The starting design was a 64-residue minibinder that laid its first strand alongside a strand of its target, aspartate 1-decarboxylase from Hyphomicrobiales, and rested two helices on the neighbouring surface. All structures and all gains or losses in binding described here were computed, and none was checked by experiment.

Target sequence: MRKVVAAKLHGITVTDADLNYHGSITLDPDHCDEVGIFPLEFVDIWNKASGARISTYVIYGERGSRCCVLNGAAARTCQVGDEIIVCSSAYIDKEQIAEIKPRVLTFNPDNSVRDRMFYDATLQEDETATFALREGSPAGRSPPQPEPLADDSESGIDGGIPPGNKPPRNSVQ

Starting design: QEDYLDLDAYLQLPPEERRRVMRRMLENFERLGDGATDIRLRYRGEFYTPAQAREILRRELAAQ

The binder's Tyr4 and Asp6 paired backbone to backbone with target Arg53 and Gly51, while Asp3 lay against target Ile54 and Leu5 against Gly51, Ala52 and Thr77. In the binder's first helix, Ala9 met target Trp46, and Tyr10 reached the loop around Gly51. In its second helix, Arg24 formed a salt bridge with target Asp82, and Met25, Asn28 and Leu32 touched target Ser50, Thr77 and Arg76, respectively. Each trial was compared with the incumbent, the best design up to that point.

The first trial put threonine in place of Tyr10 and tryptophan in place of Arg24, and was predicted to destabilize the complex greatly. Tyr10 had hydrogen-bonded to the target backbone at Asn47, Lys48 and Gly51, and Arg24 had lain against Ser50 and Gln79 while pairing with Asp82. The variant could not be placed reliably, and neither mutation could be blamed alone.

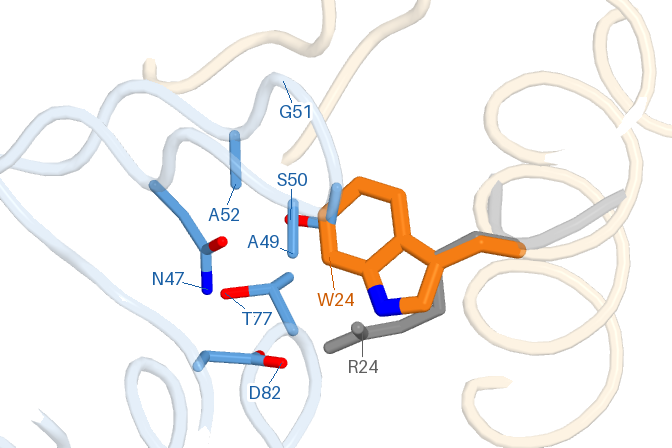
Tryptophan (orange) in place of Arg24 (gray), overlaid on the earlier pose, with target residues including Ser50 and Asp82 in blue. Throughout, dashed lines are the polar contacts of just the one model drawn; a bond that most other predictions lack is treated as absent in the text.

Glutamine in place of Arg24, tried alone, was predicted to destabilize the complex. No dependable pose emerged, but a neutral amide cannot form a salt bridge, so losing the charge pairing with target Asp82 was a likely cause.

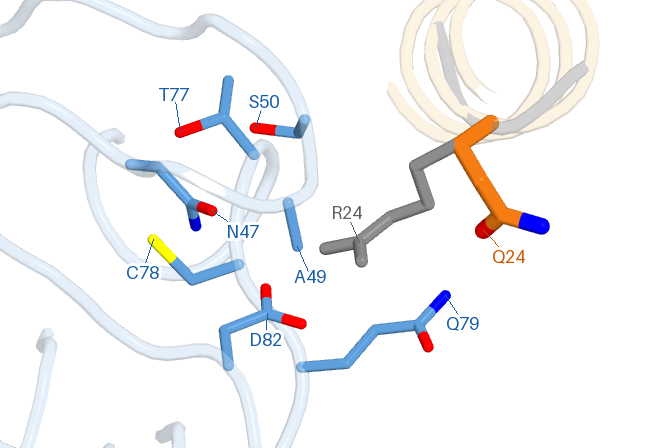
Glutamine in place of Arg24, overlaid on the earlier pose near target Ser50, Gln79 and Asp82.

Next came glutamate in place of Leu5 with lysine in place of Arg24, for which the prediction was strong destabilization. The new contacts were uncertain. Glutamate may have brought a charge into the leucine's close fit against target Ala52 and Thr77, while lysine, though positive, lacks arginine's reach and flat hydrogen-bonding tip.

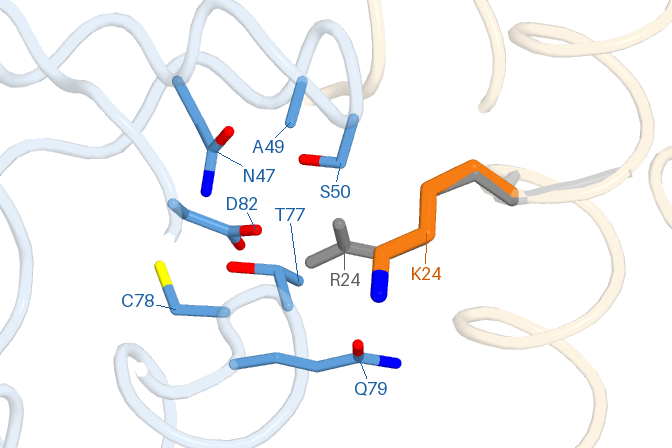
Lysine in place of Arg24, overlaid on the earlier pose beside target Ser50, Gln79 and Asp82.

With phenylalanine in place of Arg24, the complex was predicted to be far less stable. The binder's position was unresolved, but an aromatic ring would offer target Asp82 neither a positive charge nor a conventional hydrogen bond.

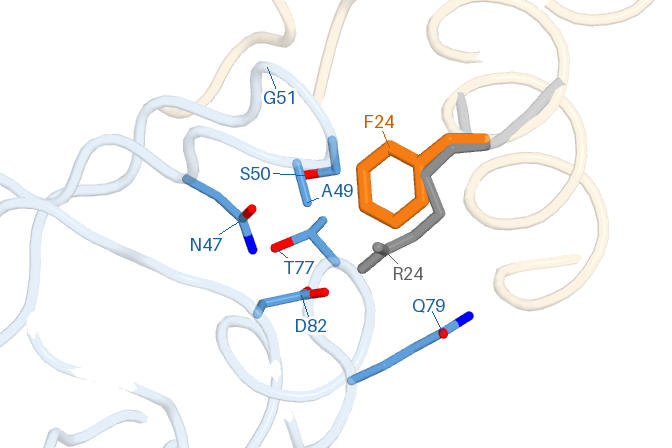
Phenylalanine in place of Arg24, overlaid on the earlier pose among target Ser50, Thr77, Gln79 and Asp82.

Alanine in place of Tyr10 was predicted to stabilize the complex, and this variant became the incumbent. The tyrosine's hydrogen bonds disappeared, alanine made no lasting contact, and binder Met25 left target Ser50. Elsewhere, however, the binder gathered around target Arg76: Arg31 hydrogen-bonded to its backbone, Asp38 formed a salt bridge with it, and Ile39 settled against it. Removing the bulky ring may have let the binder seat itself differently, a reminder that a residue with good-looking contacts can still carry a cost.

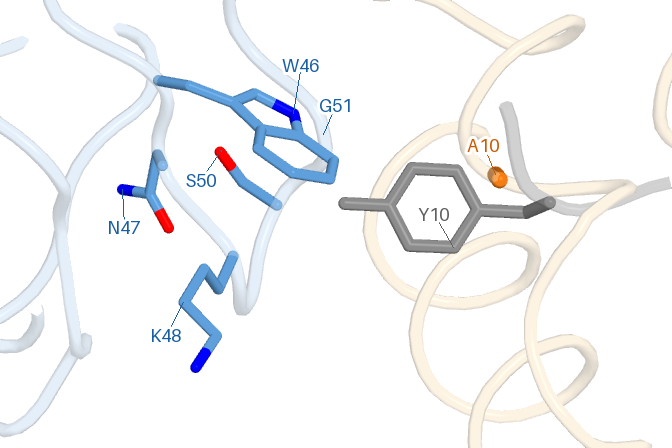
Alanine in place of Tyr10, with target Trp46, Asn47, Lys48 and Gly51.

On this Ala10 background, tyrosine in place of Val21 was predicted to destabilize the complex severely. The valine, in the second helix, had only grazed the target stretch from Lys48 to Gly51. The variant gave no trustworthy pose, though the space there may have been too shallow for a large side chain.

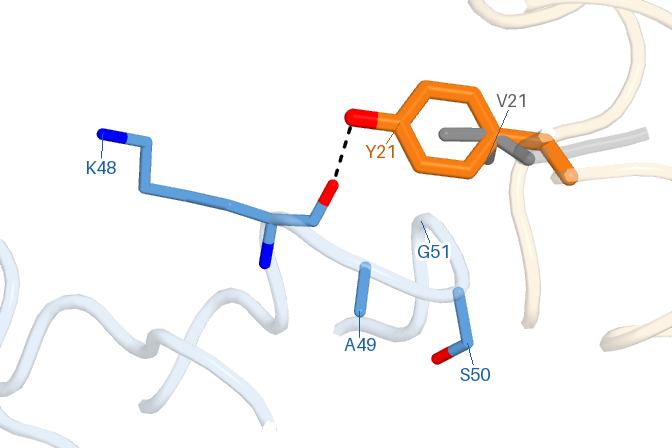
Tyrosine in place of Val21, facing target Lys48, Ala49, Ser50 and Gly51.

Glycine in place of Asn28, together with glutamate in place of Ile39, brought a large predicted destabilization. In the incumbent, Asn28 had only light contact with the target, whereas Ile39, in a binder loop, leaned on target Arg76. No reliable pose showed what replaced these contacts. Glycine may have loosened the second helix, or glutamate, despite its complementary charge, may have been a poor substitute for nonpolar packing.

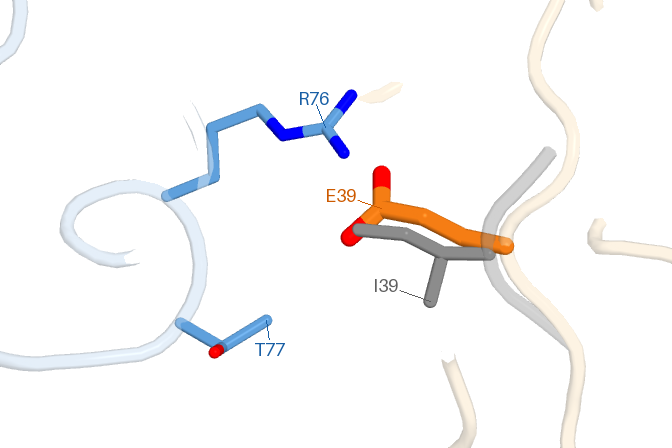
Glutamate in place of Ile39, overlaid on the earlier pose by target Arg76 and Thr77.

With alanine in place of Asp3, the complex was predicted to be more stable, and the mutation was carried forward alongside Ala10. The aspartate had touched target Ile54 and hydrogen-bonded to the backbone of Ser55, while alanine merely brushed Arg53, Ile54 and Ala74. Binder Glu2 now paired its backbone with Ser55, and Gln1 lay against target Gly23 and Thr56, although binder Asp38 lost its salt bridge. Removing a charge beside the nonpolar Ile54 and extending the strand pairing plausibly outweighed that loss.

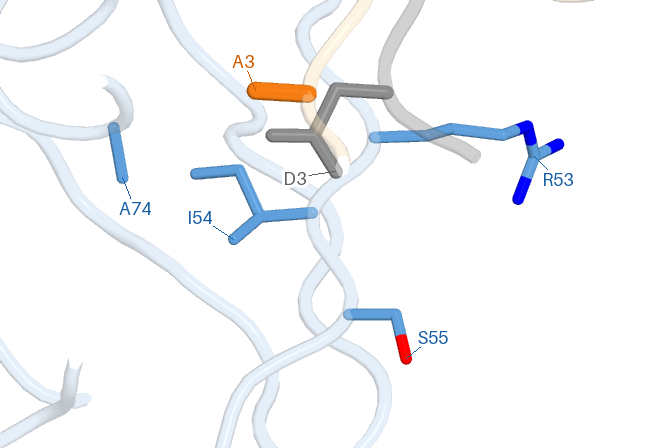
Alanine in place of Asp3, with target Arg53, Ile54, Ser55 and Ala74.

Tryptophan in place of Arg24 then returned as a single mutation and was predicted to destabilize the complex sharply. Its contacts could not be assigned, but the result suggested that a broad ring was no replacement for the salt bridge to target Asp82.

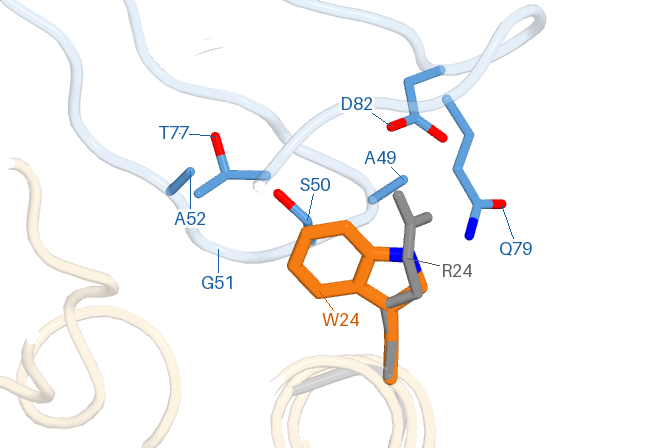
Tryptophan in place of Arg24, overlaid on the earlier pose near target Ser50, Gln79 and Asp82.

A trial combining tyrosine in place of Ala3 with tryptophan in place of Val21 left the complex much less stable by prediction. Both small residues had made only glancing contact, near target Ile54 and Ser50 respectively. Either ring might have crowded its site, but the pose was too uncertain to tell.

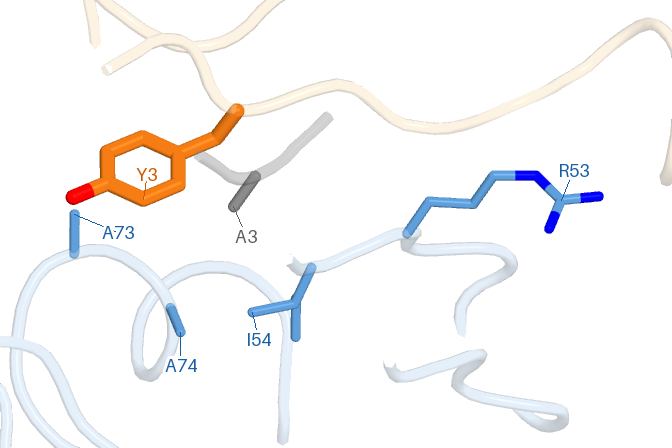
Tyrosine in place of Ala3, overlaid on the earlier pose beside target Arg53, Ile54, Ala73 and Ala74.

Asparagine in place of Arg24 was predicted to destabilize the complex greatly. Again there was no firm pose. Being short and neutral, asparagine probably could not reproduce the arginine's reach past target Ser50 and Gln79 to Asp82.

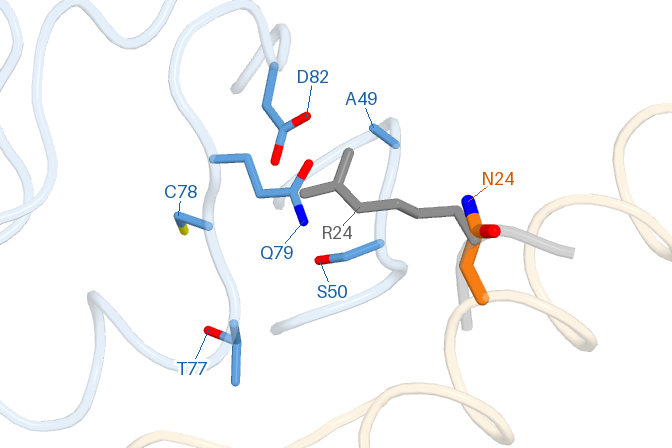
Asparagine in place of Arg24, with target Ser50, Gln79 and Asp82.

Valine in place of Leu5 and glutamate in place of Ala9 were together predicted to destabilize the complex. Glu9 gained a salt bridge with target Arg53, which the alanine had scarcely reached, but Val5 only skimmed Ala52 and Thr77, where leucine had fitted closely. Binder Met25 also came away from target Gly51, and Asn28 lost a hydrogen bond to the backbone of target Arg76. The added charge pair apparently did not repay these losses.

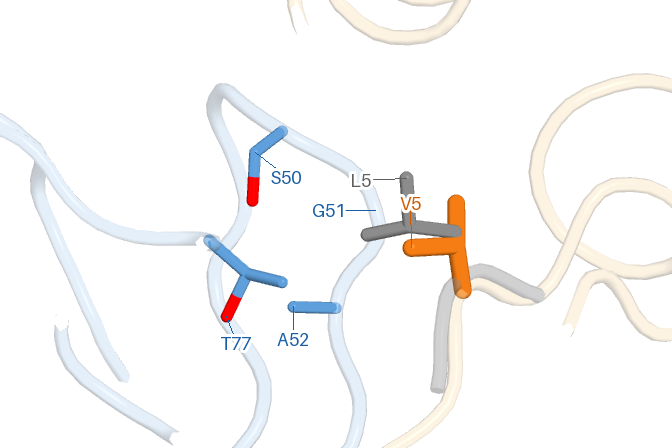
Valine in place of Leu5, with target Gly51, Ala52 and Thr77.

For phenylalanine in place of Ile39, the prediction was a less stable complex. Isoleucine had by now rested on both target Arg76 and Thr77. The ring kept only Thr77, and binder Leu32 lost its own contact with Arg76, suggesting that the branched aliphatic side chain better supported packing around that arginine.

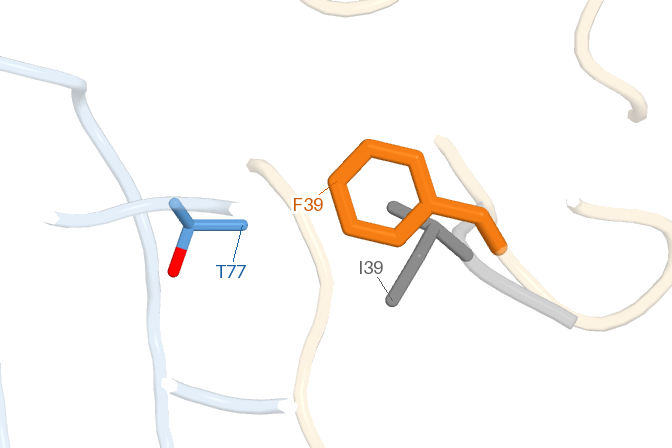
Phenylalanine in place of Ile39 beside target Thr77, with the earlier binder overlaid on the new pose.

Valine in place of Ala3 and phenylalanine in place of Leu32 were together predicted to stabilize the complex, and both entered the incumbent. Where alanine had hardly made contact, valine nestled against target Ile54, Ala73, Ala74 and Thr77. Phe32 kept the leucine's contact with target Arg76 and binder Thr37 joined it, while Asn28 gave up its hydrogen bond there. Better filling of the largely nonpolar patch at position 3 was a reasonable explanation, but the trial did not separate the two mutations.

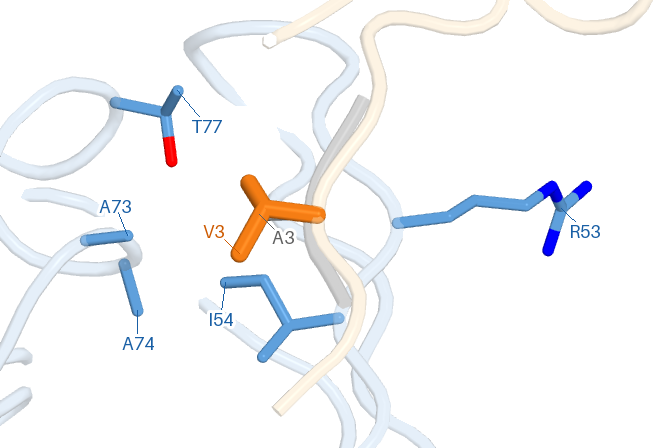
Valine in place of Ala3, among target Ile54, Ala73, Ala74 and Thr77.

Arginine in place of Val21 with valine in place of Thr37 was predicted to destabilize the complex strongly. Arg21 went beyond the old valine's faint contact, hydrogen-bonding to the target backbone at Lys48 and Ala49 and lying against Ser50 and Gly51. Val37 retained the binder loop's contact with target Arg76, and Arg24 gained one with target Ala49. These contacts did not explain the result.

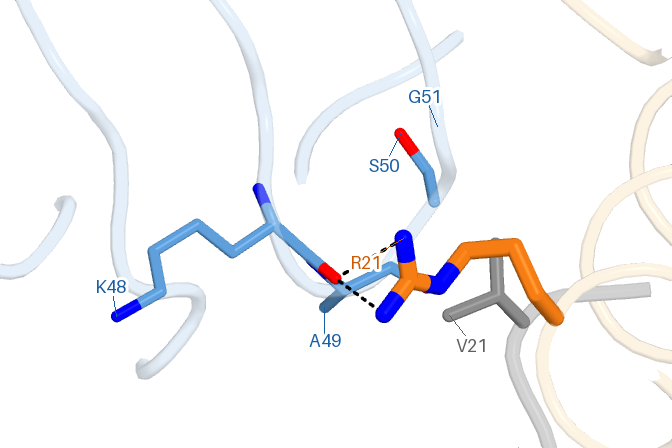
Arginine in place of Val21, facing target Lys48, Ala49, Ser50 and Gly51.

Aspartate in place of Val3, which restored the starting residue, caused a large predicted destabilization. It kept target Ile54 and regained the hydrogen bond to Ser55, but lost Ala73, Ala74 and Thr77. Binder Gln1 detached from target Gly23 and Thr56, although Asp38 recovered its salt bridge with target Arg76. This single mutation isolated the preference for valine over aspartate, probably reflecting both nonpolar packing and a better seated N-terminus.

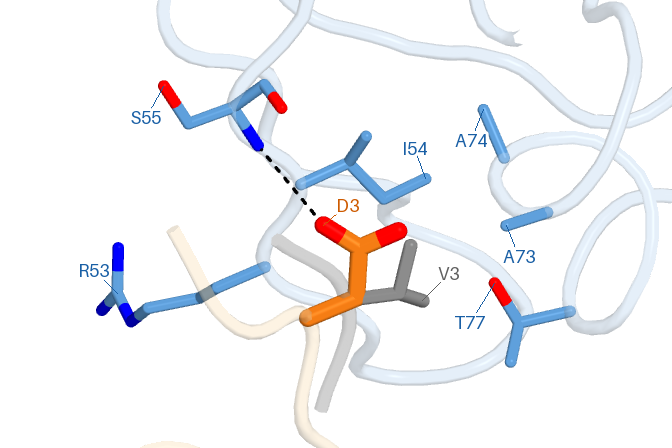
Aspartate in place of Val3, with target Ile54, Ser55, Ala74 and Thr77.

Valine in place of Arg24 was predicted to leave the complex far less stable. It still touched target Ser50 but lost Gln79 and the salt bridge to Asp82, supporting the inference that this position needed both length and positive charge.

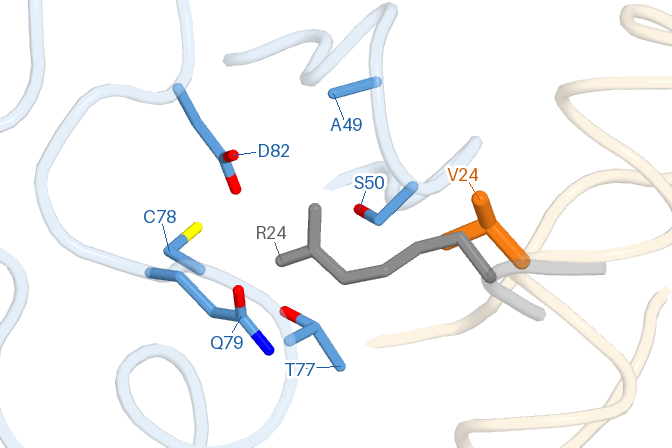
Valine in place of Arg24, with target Ser50, Gln79 and Asp82.

The best design overall carried valine in place of Asp3, alanine in place of Tyr10 and phenylalanine in place of Leu32. Its interface was modelled with confidence, and its complex was predicted to be far more stable than that of the starting design.

Final design: QEVYLDLDAALQLPPEERRRVMRRMLENFERFGDGATDIRLRYRGEFYTPAQAREILRRELAAQ

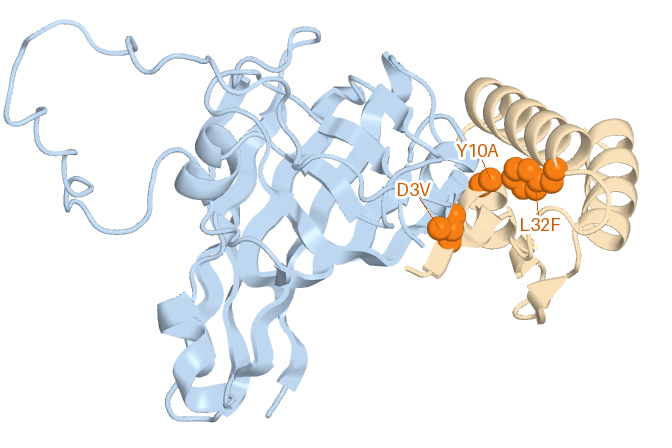
The whole final complex, with the target in pale blue, the binder in pale orange and the side chains that differ from the start as orange spheres.

Against this target, the predictions favored a binder strand whose backbone paired through positions 2, 4 and 6 with target Ser55, Arg53 and Gly51. Along it they favored nonpolar side chains: valine at position 3, facing target Ile54 and Ala74, and leucine at position 5, although the leucine was only ever replaced alongside another mutation. Arginine at binder position 24, paired with target Asp82, outranked every replacement tried. Alanine was preferred to tyrosine at position 10, and target Arg76 was best covered by the binder's Ile39, Phe32 and Thr37, with only the isoleucine tested on its own. The predictions argued against aspartate at position 3, phenylalanine at position 39 and large side chains at position 21, and against assuming that an added hydrogen bond or salt bridge would make the complex more stable.